# Shaping a minibinder for a bacterial scramblase

The target is a scramblase from Thermomonosporaceae, possibly a single domain of the protein: MRGAAPRAAPFVRPPSGGPSRRTRAGGGASPVPRAAVVLPSFGRMTDLFNSPVLRIDQPRGAPAARSRYKVSDGRGRLLAAAEERDVSLLRQAVRTALGGSDGRRIVHVEDARGVPLLIVDKENKRRTRVNTAEGVHIGSVQNRERYDYALLDAAERPIGHLDGSRFGRKFPVLDVHGNHVAQLDKKWKGAATEALTTADRYSLEIFRPLADPLRVLVVAAPLAIDLMLYESKDWPIE

The starting binder has 72 residues: MYYYFDRYSDPAAREFGRLFGRAVRSGFSPRARRRARRAYRRFIRSLEEALRRGEVDEEMLADARRLRERLD

Co-folded model of the target and the binder:
Amino acid sequence: MRGAAPRAAPFVRPPSGGPSRRTRAGGGASPVPRAAVVLPSFGRMTDLFNSPVLRIDQPRGAPAARSRYKVSDGRGRLLAAAEERDVSLLRQAVRTALGGSDGRRIVHVEDARGVPLLIVDKENKRRTRVNTAEGVHIGSVQNRERYDYALLDAAERPIGHLDGSRFGRKFPVLDVHGNHVAQLDKKWKGAATEALTTADRYSLEIFRPLADPLRVLVVAAPLAIDLMLYESKDWPIE
Amino acid sequence: MYYYFDRYSDPAAREFGRLFGRAVRSGFSPRARRRARRAYRRFIRSLEEALRRGEVDEEMLADARRLRERLD
């Protein structure tokens, strides 16, 4: 019986130091330059990719018509906003009339200052691609069965998954070794037979530092899963 | 479509959702209410087990329990 070694995601490259200057002097030596610390390659250092706790909320509105999200840290500080762009008024009206019937949805993620971070491209009910703001493919979130979602790198290799079990509300995040590296929980928003459509809320806790692209895919997973699961959010009646 | 009751849902949750929906559309006729109540018991047991396993939260179970009043 043989287990394949898991393929590590590309790490944030170690800082490249400036050239070590060699001094020539009769017996003197320059201090060795310290390597510069280089921040993660997905744009500037942002709290979104370094926060151990994220809360993901849909603002009040018509999520059937257009997808919108806010991402905060565990203290409620806004870290990012995510929104579909260029959805025509006609398309919004058709979606609303059909109860959010899903076609492709492309969500642009920006930090709190409006700096573009990611493009989350839900292609269909089973597959969401995650790209840099510049369009470089990072990886994808793939629905395999029920509430099980594979995290795939840019070469389509599995690097982790989320297991939503029977109800799709609590998702342990597992790496390729089966380690429980994060937890995504869909908050129950309350419902009664007379309740109106409620926006979903998610809480993500990351238990340890993760290498890219797994880190980016785990941060994007709440958006990807919400986009792929969306049909109707009213409960309990069809 | 309600979240409990999509194609991926727990079978007990899906069955209850179907029968409860019929009860609502019938104005809670005695027959539809009785059928929904039988499925409700299995649904609640499934949620209680799911709560013990950490698969759902207490608020979801509490909301499901409030539906009992509609079936009495």
């Amino acid at each position: 019986m043989r287990g394949a070694a898991p393929r590590a995601a590309p790490f944030v490259r170690p800082p490249s130091g400036g050239p070590s200057r060699r001094t020539r002097a009769g017996g003197g030596a320059s201090p060795v330059p310290r390597a510069a610390v280089v921040l993660p390659s997905f744009g500037r250092m942002t709290d979104l990719f370094n926060s151990p706790v994220l809360r993901i909320d849909q603002p009040r509105g018509a999520p059937a018509a257009r997808s919108r999200y806010k991402v905060s840290d565990g203290r409620g500080r806004l870290l990012a906003a995510a929104e579909e762009r260029d959805v025509s008024l006609l398309r919004q009206a058709v979606r609303t009339a059909l109860g959010g019937s899903d076609g492709r949805r492309i969500v642009h993620v920006e930090d709190a200052r409006g700096v573009p971070l990611l493009i989350v491209d839900k292609e269909n009910k089973r597959r969401t691609r995650v790209n840099t703001a510049e369009g470089v493919h990072i990886g994808s979130v793939q629905n395999r069965e029920r509430y099980d979602y594979a995290l795939l790198d840019a070469a389509e290799r599995p690097i982790g998954h989320l297991d939503g079990s029977r109800f799709g509300r609590k998702f342990p995040v597992l790496d390729v070794h089966g380690n429980h590296v994060a937890q995504l929980d869909k908050k129950w928003k309350g419902a009664a037979t007379e309740a109106l459509t409620t926006a979903d809320r998610y809480s993500l806790e990351i238990f340890r530092p993760l290498a890219d692209p797994l880190r980016v895919l785990v941060v994007a997973a709440p958006l990807a899963i919400d986009l792929m699961l969306y049909e109707s959010k009213d409960w309990p009646i069809e | 479509m309600y979240y409990y009751f999509d194609r991926y849902s727990d079978p007990a949750a899906r069955e209850f959702g179907r029968l409860f929906g019929r009860a609502v559309r019938s104005g809670f006729s005695p027959r539809a209410r009785r059928r929904a109540r039988r499925a409700y018991r299995r649904f609640i047991r499934s949620l209680e087990e799911a709560l013990r396993r950490g698969e759902v939260d207490e608020e979801m179970l509490a909301d499901a329990r409030r539906l009992r009043e509609r079936l009495d």

The site is mostly loops, including target residues R146–Y147, G164–F167, W188 and S232–E238, with helix and strand residues such as A191 and D163 alongside. Every structure and binding effect here is a computed estimate, and none has been measured. A script picks the swaps, applying each round's to the best design so far.

In the rounds, swaps always belong to the binder, and the residues they touch belong to the target.

## Round 1

Q: The starting binder has no reliable placement on the target, so no contacts can be assigned. What do the loop swaps F5L and D10N do?

A: The pair is disfavored by the calculation. The placement stays uncertain, leaving no contacts to explain why.

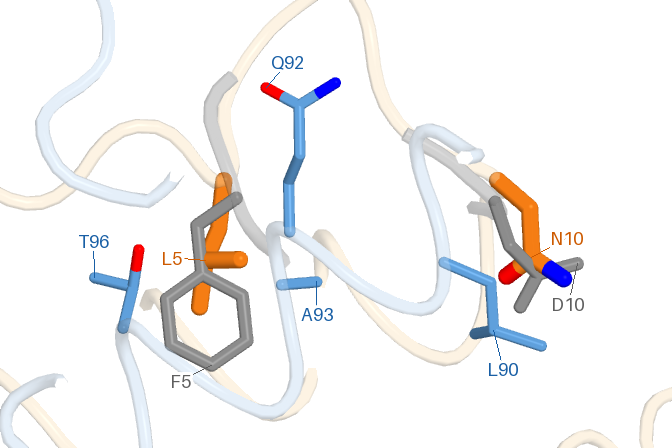
F5L and D10N near target L90, Q92, A93 and T96, with old side chains gray, new ones orange and target residues blue. Dashes in these pictures mark polar contacts in a single prediction; the text goes by what most predictions agree on, which may be fewer bonds.

## Round 2

Q: What about M60A, which trims a side chain in helix 3, again without known contacts?

A: It comes out behind in the prediction. This binder also fails to settle, so the cause is unclear.

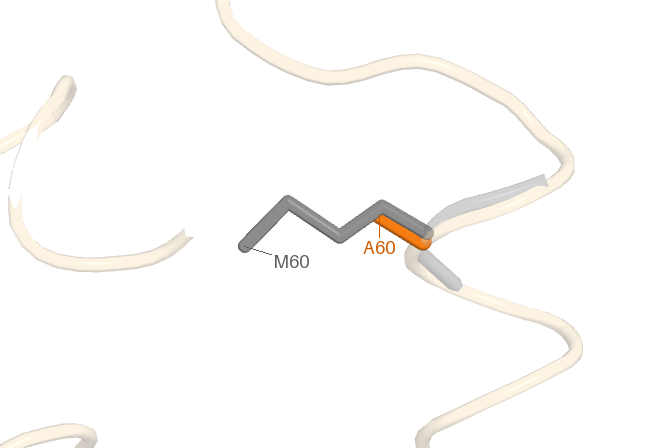
M60A, with no target residue close enough to draw.

## Round 3

Q: How do R7S and S9K in the opening loop fare together with A50G in helix 2, all at positions with no established partners?

A: They bring a predicted gain, and all three are kept. The binder now has a defined position. K9 forms a salt bridge with D163, lies against R146, Y147 and R166, and hydrogen-bonds to the backbones of G164 and R166. S7 hydrogen-bonds to S232 and, through its backbone, to Y147, while G50 only grazes R166 and F167. Lysine looks well suited to reaching the acidic D163, but this round cannot divide the credit.

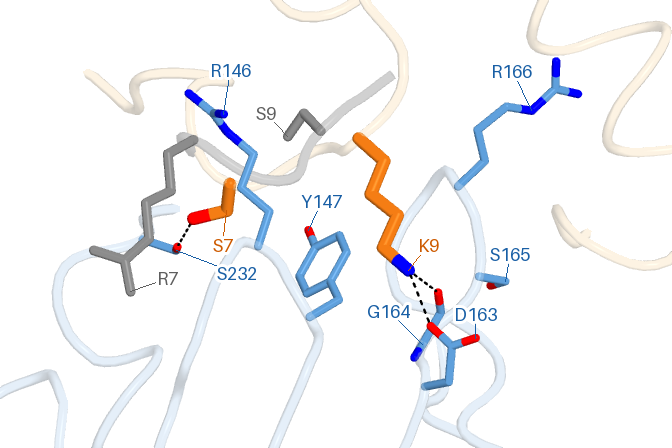
S9K and R7S with target R146, Y147, D163–R166 and S232.

## Round 4

Q: S7 bonds to Y147 and S232. D63, in helix 3, hydrogen-bonds to W188 and the A191 backbone. What happens with S7Y and D63Y?

A: The variant is predicted to bind more weakly. Y7 keeps the backbone bond to Y147 but loses the bond to S232. Y63 still touches W188 and reaches W235 and the I237 backbone, but gives up the aspartate's hydrogen bonds. The new contacts may not repay the lost ones.

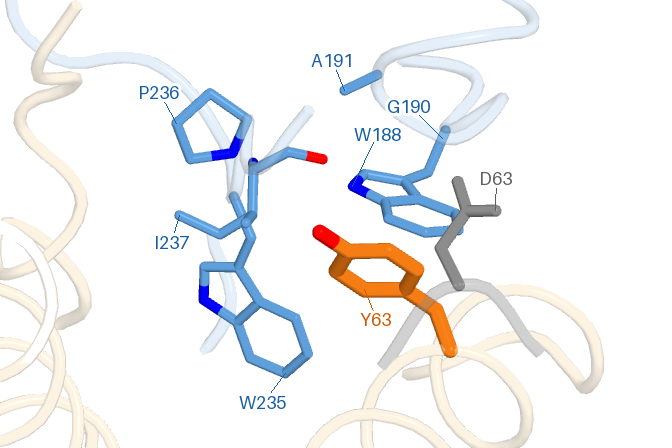
D63Y with target W188, G190, A191 and W235–I237.

## Round 5

Q: Loop residue D6 makes a backbone hydrogen bond to R146. Does lengthening it with D6E matter?

A: The calculation favors it, and E6 is carried forward. The backbone bond is unchanged, so the contacts do not explain the improvement.

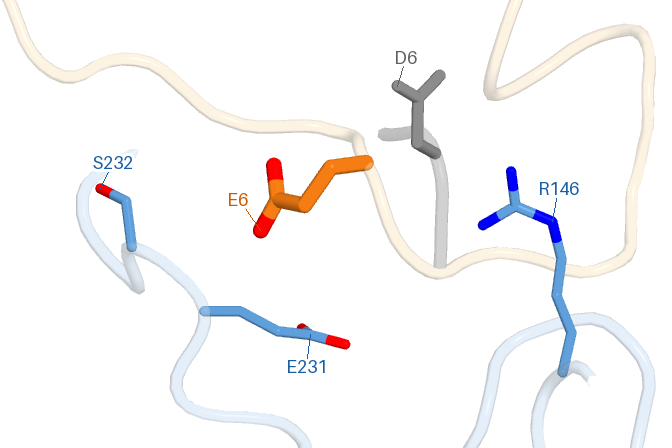
D6E with target R146, E231 and S232.

## Round 6

Q: S7 now rests against Y147 and E231, and L67 in helix 3 against W235 and I237. How does S7Y do alongside L67Q?

A: The result is a predicted loss. Y7 retains only the backbone bond to Y147, Q67 just brushes P236, and the binder's D63 loses its packing against A191. Polar glutamine probably suits this hydrophobic patch less well than leucine, though either swap could be responsible.

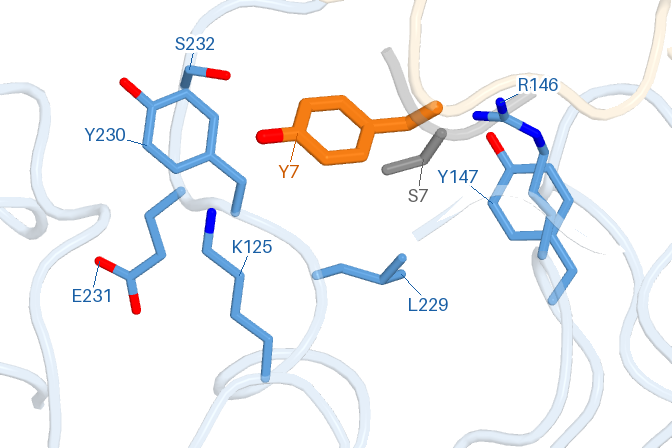
S7Y with target R146, Y147 and L229–S232.

## Round 7

Q: K9 pairs with D163 and bonds to the G164 and R166 backbones. What is the effect of K9Q?

A: Predicted binding falls sharply, and the binder no longer has a dependable placement. Glutamine can hydrogen-bond, but it is shorter and uncharged, which suggests that lysine's reach and salt bridge help anchor the complex.

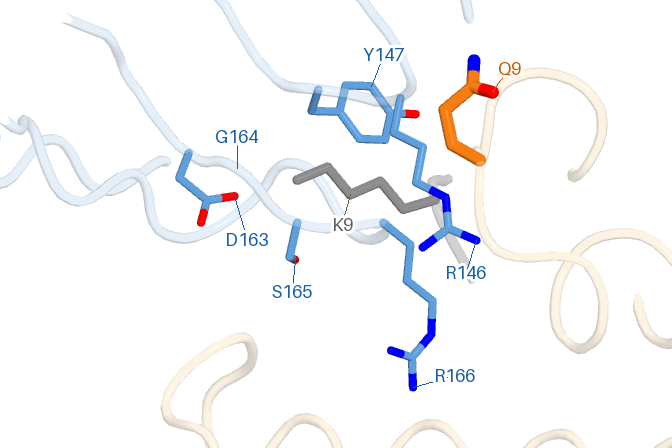
K9Q with target R146, Y147 and D163–R166.

## Round 8

Q: Loop residue F5 leans on W235. What does F5D do?

A: It is strongly disfavored by the calculation, and the docking becomes uncertain. A small, charged group is probably a poor substitute for a hydrophobic ring beside tryptophan.

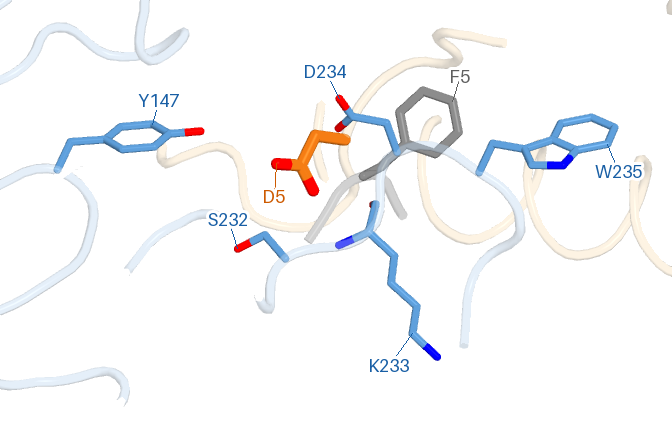
F5D with target Y147 and S232–W235.

## Round 9

Q: E55, in the loop between helices 2 and 3, touches S165 and forms a salt bridge with R166. How does E55F fare?

A: It comes out far behind in the prediction, with no trustworthy binding position. Phenylalanine cannot balance the arginine's charge, a likely cause.

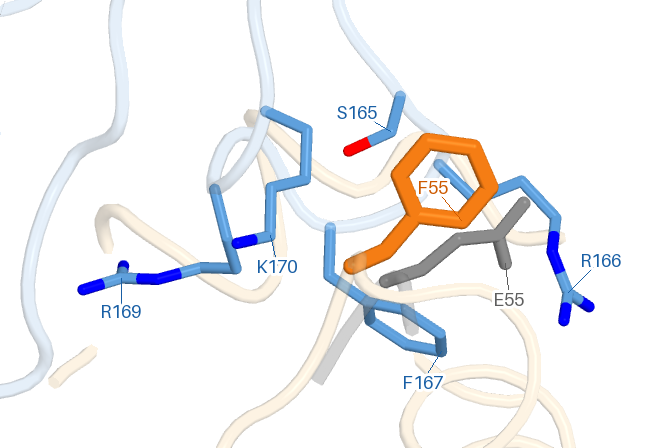
E55F with target S165–F167, R169 and K170.

## Round 10

Q: Back at F5, which rests on W235, what does F5L do on its own?

A: Weaker binding is predicted, though the drop is smaller than with aspartate. L5 still touches W235, and the binder's S7 adds a backbone bond to R146. Hydrophobicity seems to preserve the arrangement, while a flat aromatic ring may fit better.

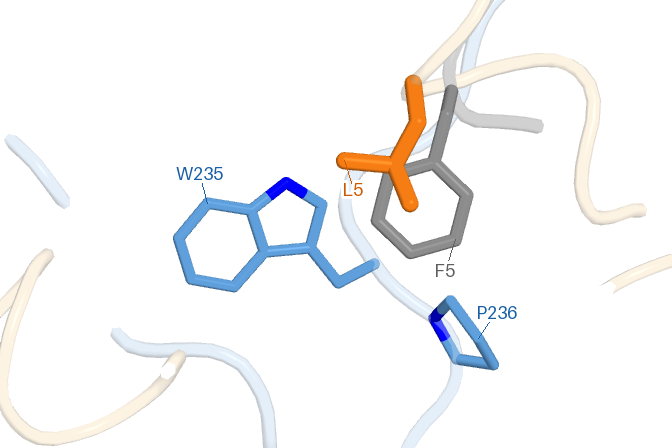
F5L with target W235 and P236.

## Round 11

Q: S7 sits against Y147 and E231, L47 in helix 2 against F167, and R70 in helix 3 pairs with E238 and bonds to the P236 backbone. What follows from S7A, L47Y and R70Q?

A: A large predicted loss follows, and the placement becomes unreliable. Removing a hydroxyl, crowding F167 or breaking the salt bridge could each contribute.

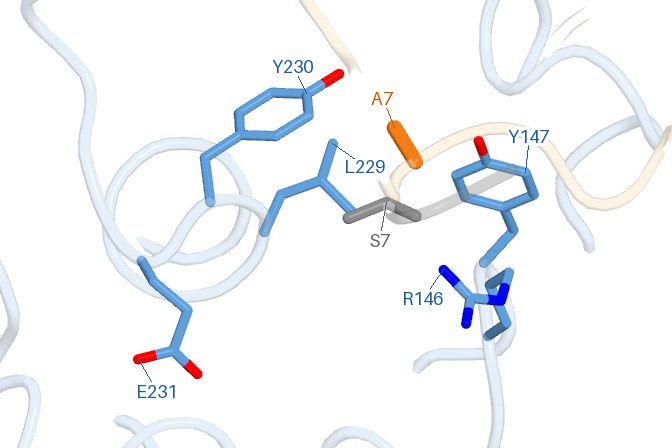
S7A with target R146, Y147 and L229–E231.

## Round 12

Q: D63 hydrogen-bonds to W188 and the A191 backbone, and also touches W235. What does reversing its charge with D63K do?

A: The variant is predicted to bind much more weakly. K63 finds no lasting partner, and a new salt bridge from the binder's D57 to R169 does not compensate. Together with the tyrosine variant, this suggests a need for a compact hydrogen-bond acceptor.

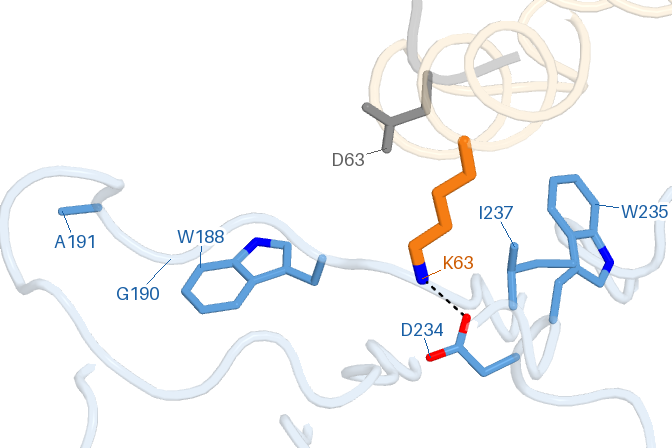
D63K with target W188, G190, A191, D234, W235 and I237.

## Round 13

Q: F20 in helix 1 touches P236. In helix 3, M60 nestles among F167, R169, W188 and W235, and A64 meets W235. How do F20R, M60F and A64L fare?

A: The calculation strongly disfavors the trio and cannot place the binder with confidence. Rigid phenylalanine may fit less easily than flexible methionine, or arginine may spoil the nonpolar contact with P236. No swap can be singled out.

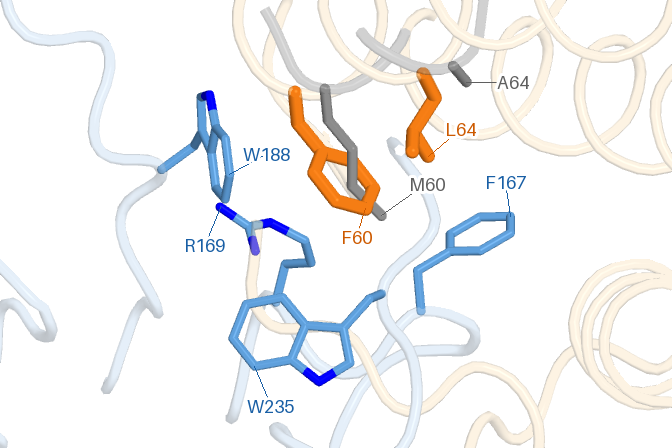
M60F and A64L with target F167, R169, W188 and W235.

## Round 14

Q: A64 offers W235 just a methyl group. What happens with A64Y?

A: It comes out ahead in the prediction and joins the best design so far. Y64 lies against W188 instead, where its ring plausibly covers more surface. Elsewhere, the binder's E6 gains a salt bridge with R146, while its S46 loses a hydrogen bond to R166.

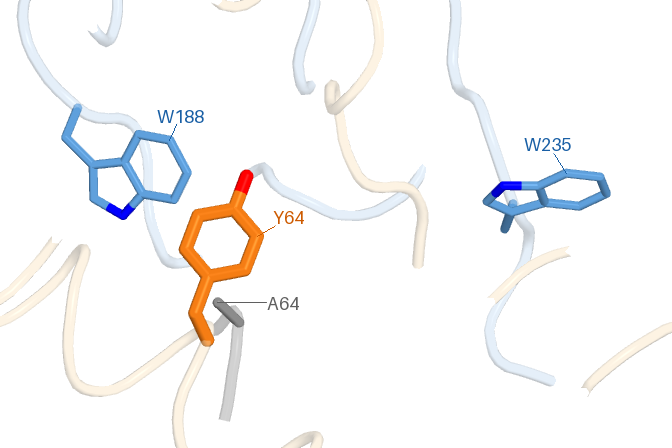
A64Y with target W188 and W235.

## Round 15

Q: Loop residue Y4 touches K233, E55 pairs with R166, and Y64 meets W188. What do Y4W, E55R and Y64F do together?

A: They produce a steep predicted loss and leave the docking unresolved. E55R puts a positive charge beside R166, a reasonable suspect given round 9, but the other swaps are untested alone.

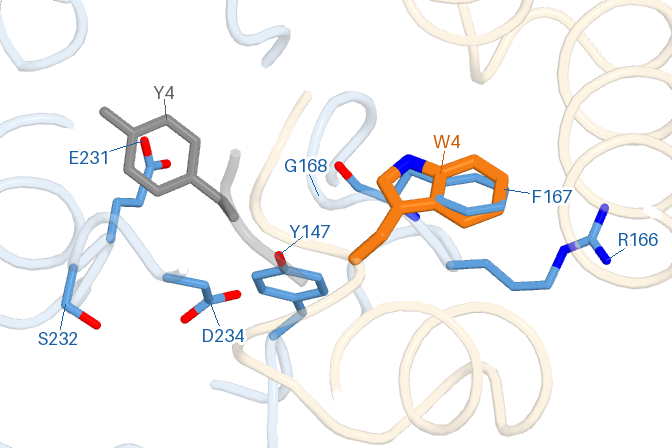
Y4W with target Y147, R166–G168, E231, S232 and D234.

## Round 16

Q: R22 in helix 1 has no consistent partner, and loop residue V56 touches F167. How do R22E and V56I fare?

A: This pair is predicted to bind more tightly, and both swaps stay. E22 also lacks a steady partner, I56 keeps the F167 contact, and the binder's Y4 now reaches W188. Isoleucine may fill the space better, although the charge change could matter too.

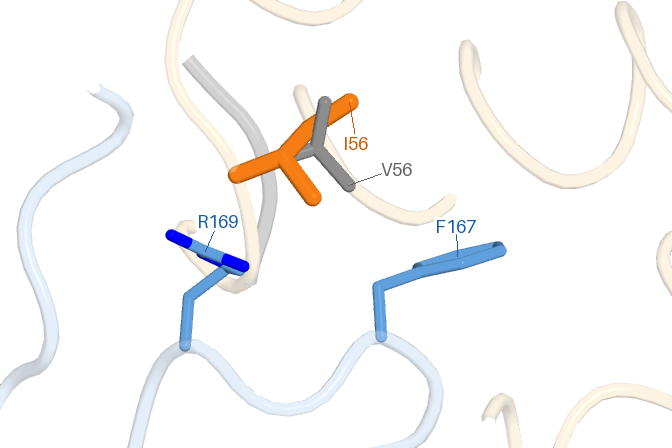
V56I with target F167 and R169.

## Round 17

Q: Loop residue D10 forms a salt bridge with R166 and touches F167. What does D10L do?

A: It falls behind in the prediction. L10 touches both residues but cannot form the salt bridge, and the binder shifts. Its N-terminus gains contacts with A192 and T193, while its Y4 leaves W188 and its E6 loses its bonds to R146. The charge pair probably helps hold the loop in register.

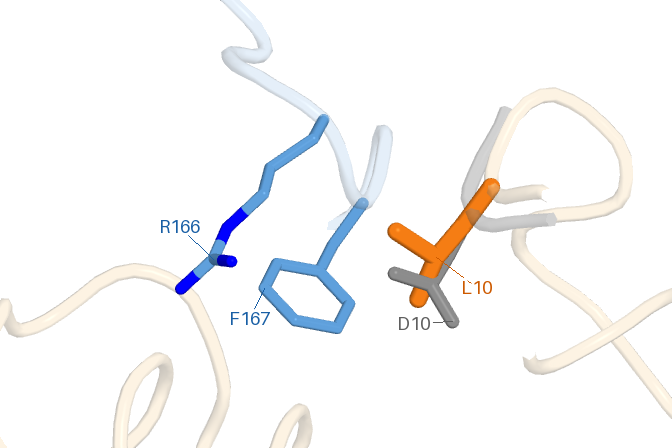
D10L with target R166 and F167.

## The final design

The best design overall comes from round 16 and carries D6E, R7S, S9K, R22E, A50G, V56I and A64Y: MYYYFESYKDPAAREFGRLFGEAVRSGFSPRARRRARRAYRRFIRSLEEGLRRGEIDEEMLADYRRLRERLD

It is predicted to bind far better than the start, with a confidently modelled interface.

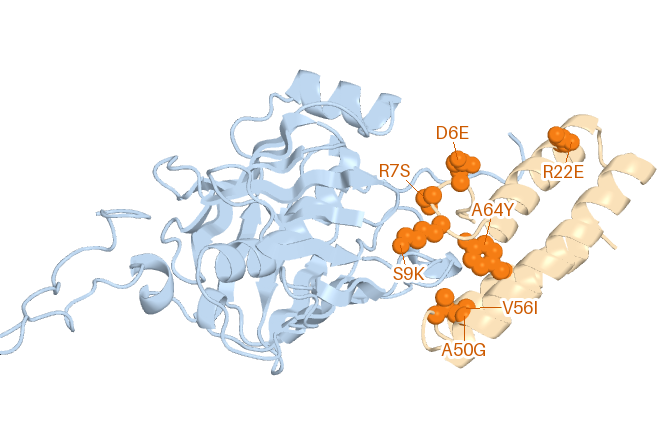
The final complex, with the target pale blue, the binder pale orange and side chains changed from the start as orange spheres.

## What this target wants

The predictions favor a binder whose opening loop makes backbone hydrogen bonds to target R146, Y147, R166 and D234, with lysine at binder position 9 reaching target D163. They also favor acids facing the target's arginines: binder D10 and E55 pair with R166, and binder E6 with R146.

The target's aromatic residues appear to want hydrophobic company. Phenylalanine is preferred at binder position 5, by target D234 and W235, and tyrosine at binder position 64, against target W188. Binder L47, I56 and M60 cover target F167, though their individual contributions are unresolved. At binder position 63, the preference is for aspartate, hydrogen-bonded to target W188 and A191.

The calculations argue against neutralizing binder K9, making binder D10 or E55 hydrophobic, putting an acid at position 5 or reversing the charge at position 63. Serine is the safer choice at position 7, although its replacements were only tried alongside other swaps.